# Designing a minibinder for a Phytophthora RxLR effector

A surface that mixes greasy side chains with charges of both signs poses a chemical problem: binding strips away water, which favors nonpolar groups but penalizes charges left without partners. Our example is a largely helical site on a Phytophthora RxLR effector protein, approached with a 92-residue minibinder. Every structure and effect reported here comes from computation, not measurement.

Target sequence: MWAKNTHVVKSLVDTRKVAKAKKLYTQGASYHAFLKANISPEQLYRALDLERDMRNAMKFDGNWASLHNNPRFMIWRKYDTIWTGVQNKKMGVV

Starting binder: SEEERFNRRMKRLAQAVFREFKRRHPDATDPAEMARLFVDLVDEILEAGSLSPLSGPLSSEEVTPDDRDFLKQMSQFFKDNPEELAERVRRQ

The predicted pose of the binder on its target:
């Protein structure tokens, strides 16, 4: 029971963070603003609606170059690198 | 073209990951459990920095930066869409 309720609570928190990420993106915010708002790459992925683009790429047997060159995917890719680097320094990743 | 070579590599990589997933977890049917196990497999590959966790021709190759980006995106997609993973594995 707790595991199911934990998923529901996490989903609601993610929705708020995704909305924040959409707002920051629309405002042209820097990657630093996303970091300060503690937006995860997962939340940014959802905010940029990359799921739809990825589904289409998977469905048509991999027009991955189109996804790879998508400006929103390029933003997500760059942010994921930055965010991971920041988290690794905080965690002392082994 | 470079785009065509890129697309062929990503297709081969995805197929190899699905094949290895099915090999490791032939009895997995619950989409949420499958998604967790899939993420674990991708994380293993990324942590290793090589495609050695996969079987087949790609297993002797290193993870390129493009491979890393693709694997992270695929992992995130199936984490958010477990039913899509289940369908894709069934067809594999």
């Amino acid at each position: 029971m707790w595991a199911k309720n934990t998923h529901v609570v996490k989903s609601l928190v993610d929705t708020r963070k995704v909305a924040k990420a959409k707002k920051l993106y629309t405002q042209g915010a820097s990657y630093h603003a996303f970091l300060k708002a503690n937006i995860s790459p997962e939340q940014l992925y959802r905010a940029l609606d990359l799921e739809r683009d990825m589904r289409n790429a998977m469905k048509f047997d991999g027009n991955w170059a189109s996804l790879h060159n998508n400006p929103r995917f390029m933003i997500w890719r760059k942010y994921d690198t930055i965010w991971t680097g920041v988290q690794n320094k905080k965690m002392g990743v082994v | 073209s470079e785009e065509e070579r890129f697309n062929r590599r990503m297709k081969r990589l995805a197929q190899a990951v699905f094949r290895e997933f099915k090999r490791r977890h032939p009895d997995a049917t619950d989409p949420a459990e499958m998604a967790r196990l899939f993420v674990d497999l991708v994380d293993e590959i990324l942590e290793a920095g090589s495609l050695s966790p996969l079987s087949g021709p790609l297993s002797s190759e290193e993870v390129t930066p493009d491979d890393r980006d693709f694997l992270k995106q695929m992992s995130q997609f199936f984490k958010d869409n477990p039913e899509e993973l289940a369908e894709r594995v069934r067809r594999q």

Each variant is compared with its parent, the best design so far. Mutations are always in the binder, and target residues are labelled as such. The starting design has no reliably predicted binding mode.

## Helix 3 and its neighbors

With D69P+Q73E, the binder ends up binding worse in the prediction. Neither parent nor variant docks convincingly, so contacts cannot explain this, although proline generally disrupts a helix such as helix 3.

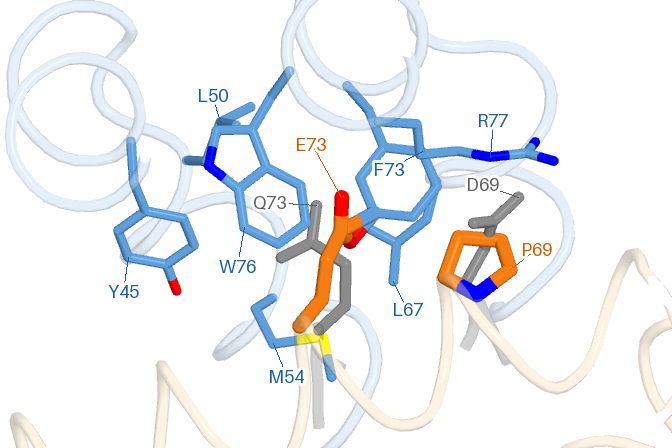
Q73E and D69P near target Y45, F73, W76 and R77, with old side chains gray, new ones orange and target residues blue. The close-ups each come from a single predicted structure, whose polar contacts are dashed; the description keeps to bonds found in a majority of the models.

Once F6R+R88H is made, the binder is expected to grip the target more loosely than its parent. These mutations, in helices 1 and 4, leave the placement uncertain, with no contacts to interpret.

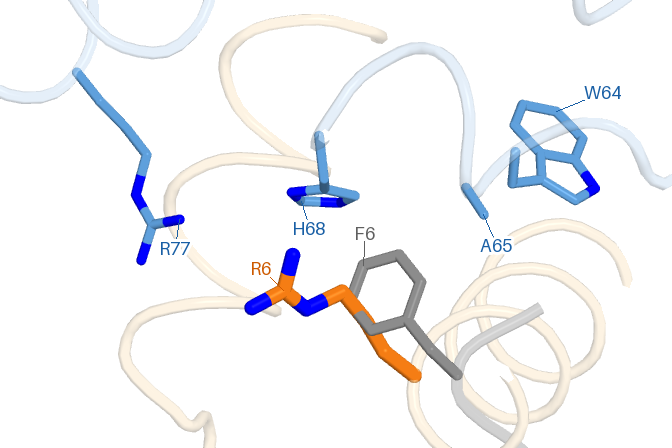
F6R beside target W64, A65, H68 and R77.

Swapping in Q73F gives a far stronger predicted binder. A defined complex appears, with the new ring on helix 3 nestled among target Y45, L50, M54, L67, F73 and W76. This hydrophobic pocket presumably rewards a nonpolar group over glutamine's amide. The variant becomes the parent.

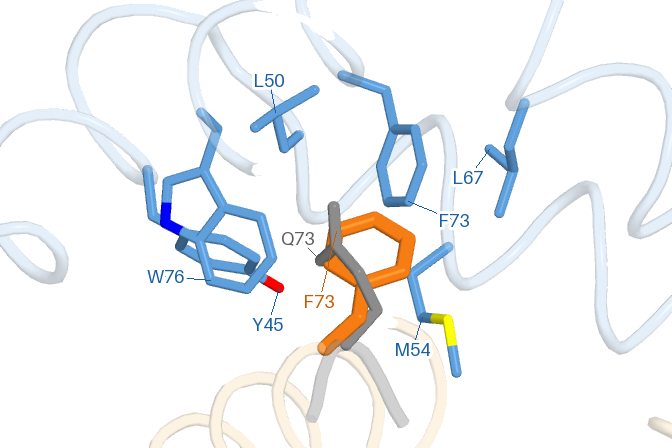
Q73F among target Y45, L50, M54, L67, F73 and W76.

D66Q+D80Y is probably looser than the parent. Both helix 3 aspartates give up salt bridges, D66 with target R77 and D80 with target R46. Y80 escapes the nearby negative charges of target E42 and E51 and lies against target E42 and Y45, but the binder shifts, drawing its F73 away from target Y45 and L50.

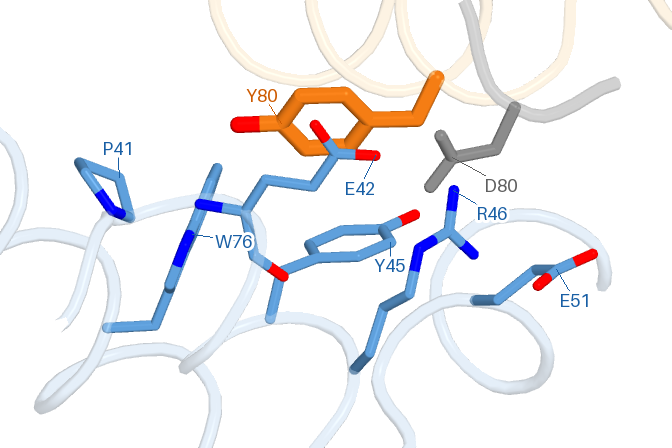
D80Y near target E42, Y45, R46 and E51.

The modelled interaction of the F6H+F73V variant keeps roughly the parent's strength. H6 retains target W64 and A65 but loses H68. V73 no longer reaches target L50 or L67, yet still meets Y45, M54, F73 and W76, suggesting that a smaller hydrophobe can serve. The parent stays.

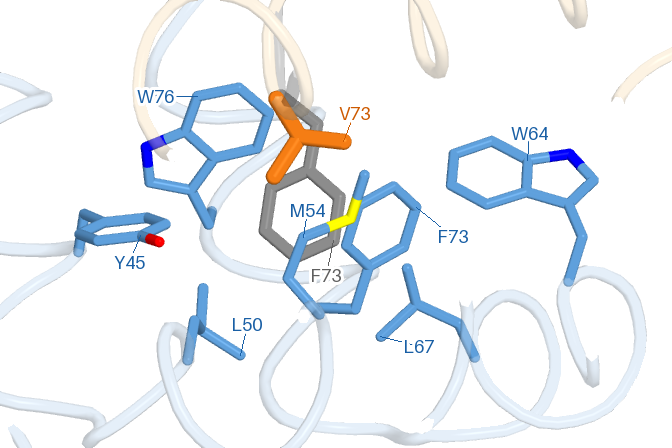
F73V among target Y45, L50, M54, F73 and W76.

## Helices 1 and 4 and the polar rim

In terms of binding, E84L presumably makes the binder far inferior to its parent. E84 in helix 4 forms a salt bridge with target R55, which leucine only grazes. Other contacts go too, including binder K11 with target D61 and binder N81 with target E51, so this charge pair may help seat the whole binder.

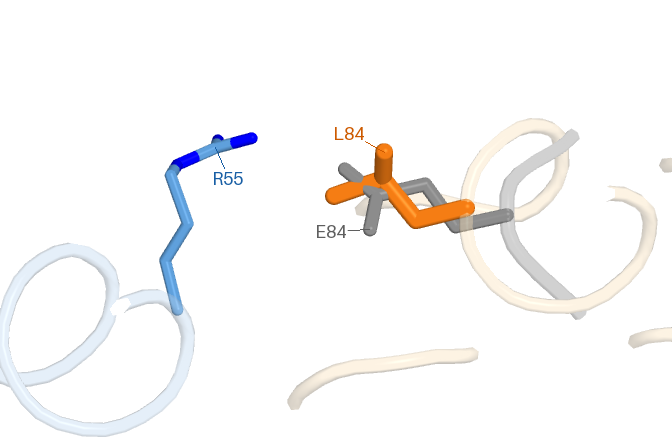
E84L beside target R55.

As for K11P+R88E, predicted binding is much worse, and no dependable complex remains. Proline removes the salt bridge to target D61 and may distort helix 1, while glutamate reverses a charge at the fringe near target M58. Their effects cannot be separated.

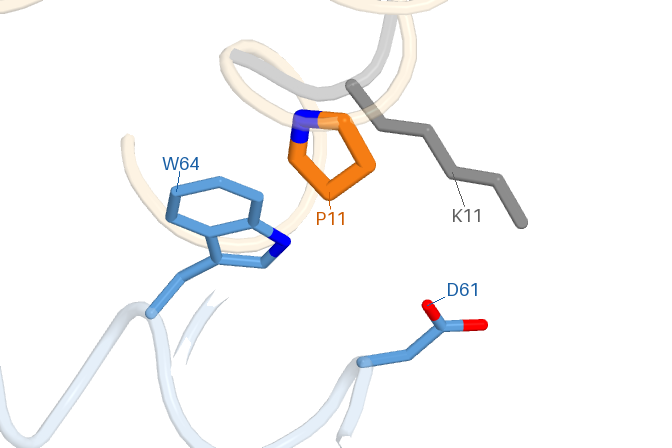
K11P near target D61 and W64.

With R88K, the binder should grip about as tightly as its parent. Both positively charged side chains merely brush target M58, so little changes.

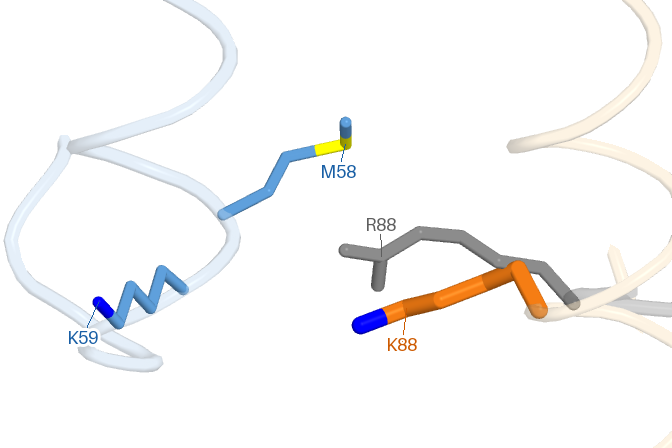
R88K near target M58 and K59.

Swapping in K11L+F70Q leaves a roughly equal binder in the model. L11 trades the salt bridge with target D61 for simple packing, while Q70 on helix 3 stays against target W64 and adds a hydrogen bond to target H68. The bridge seems dispensable, at least in this combination.

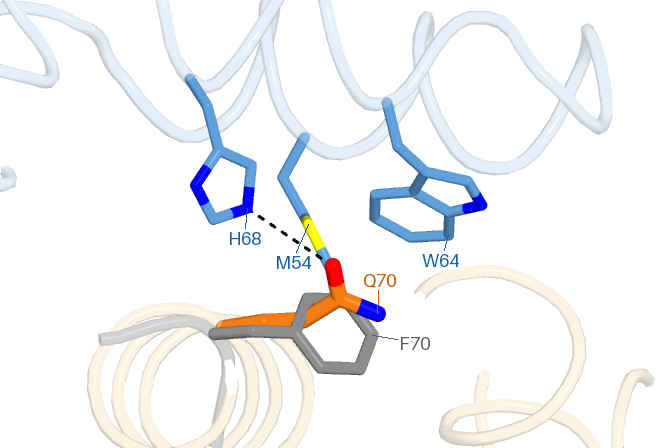
F70Q near target M54, W64 and H68.

N7R+D80F is probably far looser than the parent. N7 in helix 1 hydrogen-bonds to the backbone of target W64 and A65, whereas the longer arginine makes only glancing contact. F80 rests on target E42 and R46 but cannot form the salt bridge with R46. Either loss could be responsible.

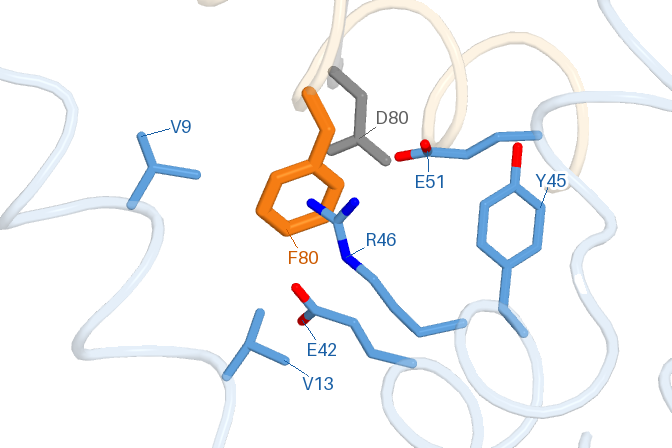
D80F near target E42, Y45, R46 and E51.

The computed interaction of the E3K+P65L variant loses much of the parent's strength, and its placement becomes uncertain. In the parent, E3 lies against target A65 and P65 just skims target R77. Such light contacts do not explain the drop.

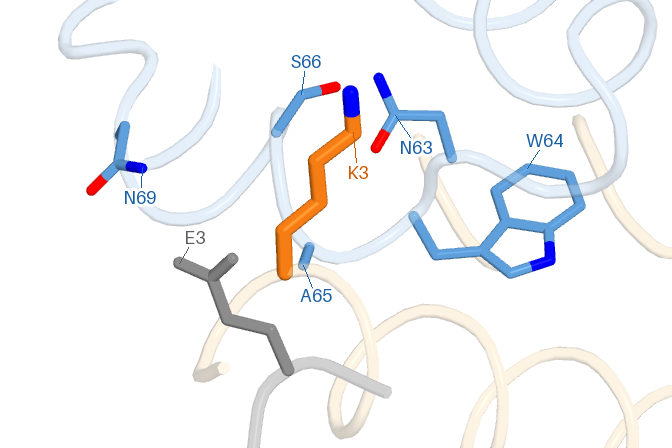
E3K, with the variant laid onto the parent's pose, near target N63, W64 and A65.

For binding, F6Y+N81R presumably makes the design far inferior. It has no trustworthy docking geometry. In the parent, F6 covers target W64, A65 and H68, and the loop residue N81 hydrogen-bonds to target E51 and R55. Arginine there might crowd or repel target R55, but this pair alone cannot show that.

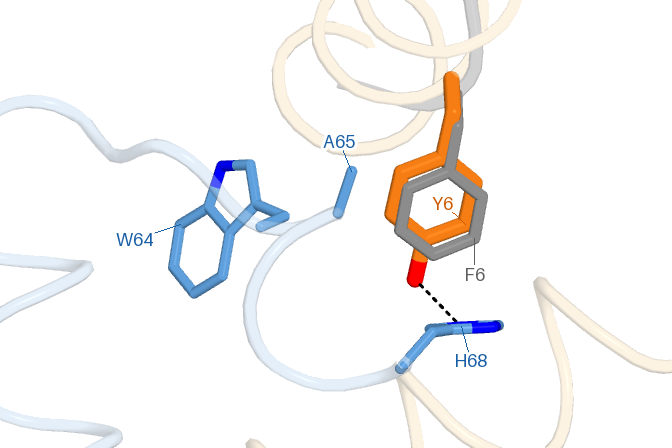
F6Y beside target W64, A65 and H68.

## The faces around target W76 and W64

With Q76F+N81H, the binder ends up with far better predicted binding. F76 on helix 3 keeps glutamine's contacts with target E42 and Y45 and adds target W76, which binder D69 and K72 now also touch. H81 preserves both hydrogen bonds of N81 and packs against target E51. Wider burial of the tryptophan is a plausible contributor. Both mutations enter the new parent.

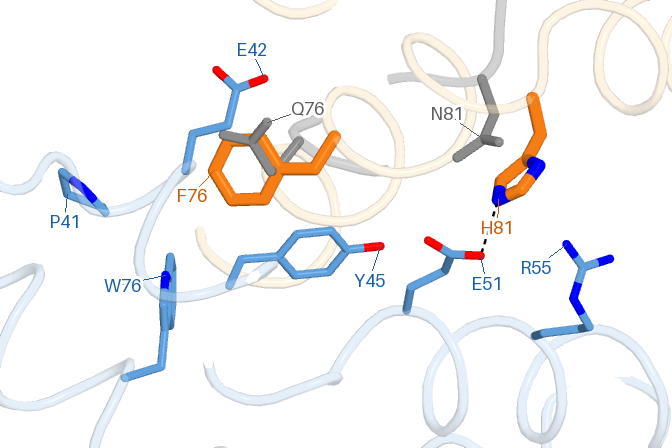
Q76F and N81H near target E42, Y45, E51, R55 and W76.

Once F6Y is made alone, the modelled grip is about as tight as the parent's. Tyrosine keeps the packing on target W64, A65 and H68 and adds a hydrogen bond to W64, while binder D66 loses one to target H68. This points to N81R as the earlier problem, though the parent has since changed.

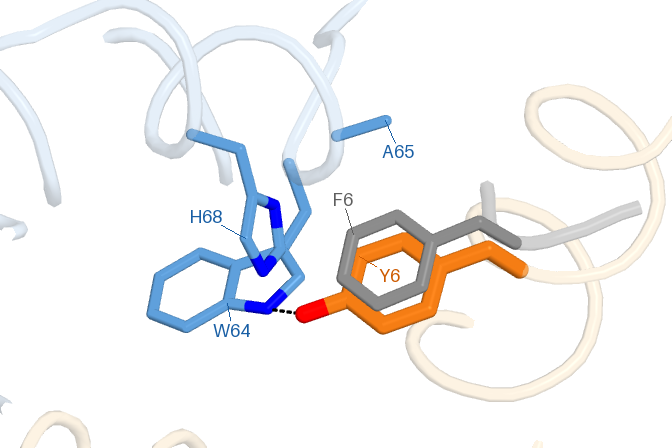
F6Y against target W64, A65 and H68.

Swapping in F76Y+F77L leaves an about equally good predicted binder. Y76 still spans target E42, Y45 and W76. L77 keeps target M54 and R55 but loses E51 and M58, and binder F70 and M74 take up contact with that methionine, perhaps compensating.

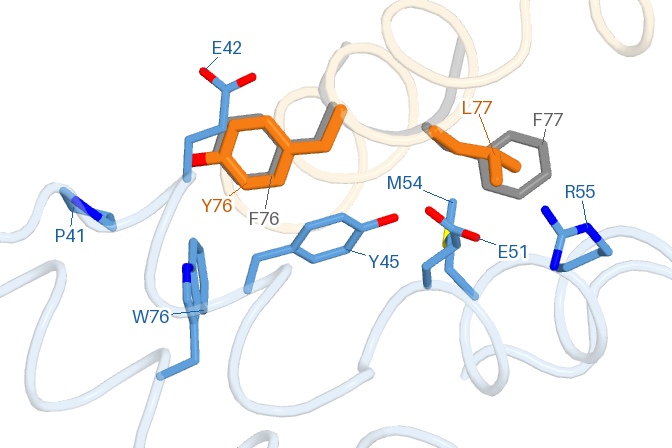
F76Y and F77L near target E42, Y45, M54, R55 and W76.

D66E is probably indistinguishable from the parent. The longer acid drops the hydrogen bond to target H68 but holds the salt bridge with target R77, suggesting that charge matters more here than exact length.

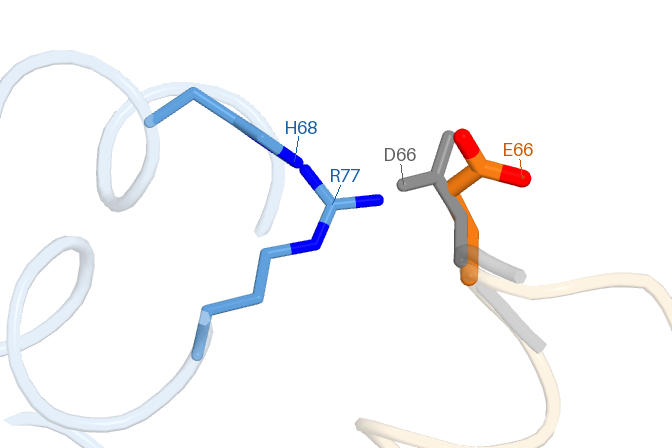
D66E near target H68 and R77.

The predicted interaction of the F6R+F73G variant falls far below the parent's strength. R6 loses target W64. Glycine leaves the hydrophobic pocket empty, offering only a backbone hydrogen bond to target Y45, and may also loosen helix 3. The vacancy is the likelier cause, though it is not tested alone.

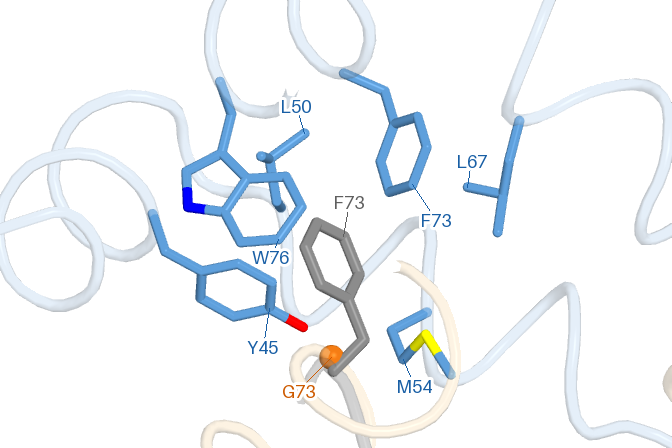
F73G facing target Y45, L50, M54, L67, F73 and W76.

In binding terms, F76V presumably makes the binder far inferior to its parent. Valine still touches target E42 and Y45 but falls short of target W76, and binder D69 and K72 lose that tryptophan too. Since tyrosine is tolerated, this position appears to need an aromatic ring's reach.

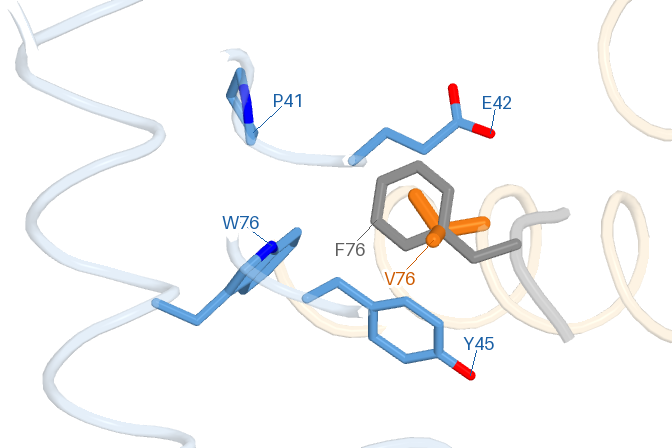
F76V near target E42, Y45 and W76.

As for F6V+M10I, the binder ends up binding better in the prediction. V6 touches only target A65, and I10 takes over methionine's contact with target W64. Binder D66 and D69 now engage W64, and K11 hydrogen-bonds to the backbone of target F60. Smaller side chains on helix 1 may let the tryptophan settle against helix 3, but neither mutation can be credited alone. Both are kept.

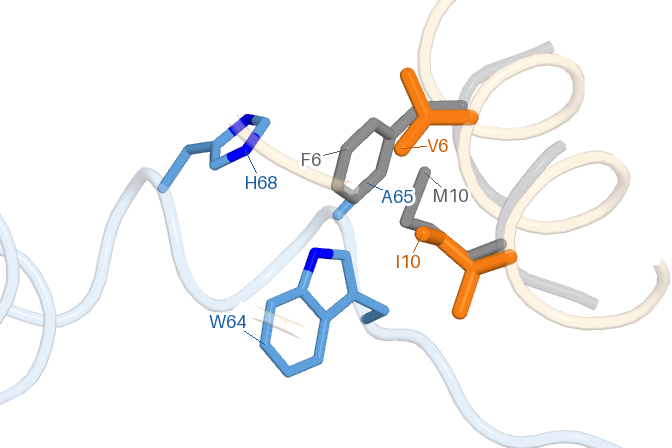
F6V and M10I beside target W64, A65 and H68.

## What this target wants

The best design overall carries F6V+M10I+Q73F+Q76F+N81H. It has a confidently modelled interface and far better predicted binding than the start.

Final binder: SEEERVNRRIKRLAQAVFREFKRRHPDATDPAEMARLFVDLVDEILEAGSLSPLSGPLSSEEVTPDDRDFLKFMSFFFKDHPEELAERVRRQ

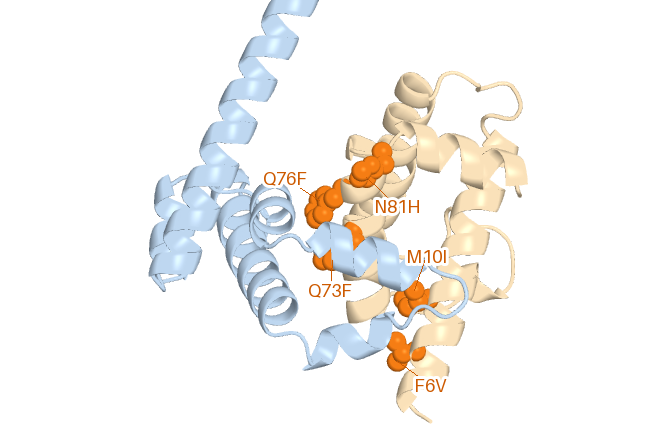
The final complex, with the target pale blue, the binder pale orange and side chains that differ from the start as orange spheres.

The predictions favor a nonpolar core on helix 3. Binder position 73 needs a hydrophobe, with phenylalanine the best supported, for the pocket around target Y45, M54, F73 and W76. Position 76 needs an aromatic ring that reaches target W76, while position 77 accepts phenylalanine or, alongside Y76, leucine. On helix 1, compact V6 and I10 together suit the surface at target W64 and A65.

Around this core, the models favor complementary polar groups, most clearly binder E84 opposite target R55. Paired mutations lend weaker support to acids at binder 66 and 80 facing target R77 and R46, asparagine at 7 for backbone hydrogen bonds, and histidine at 81 beside target E51. They argue against emptying the pocket, shortening position 76, replacing those acids with greasy groups and, more tentatively, putting proline within helices or arginine at 7 or 81.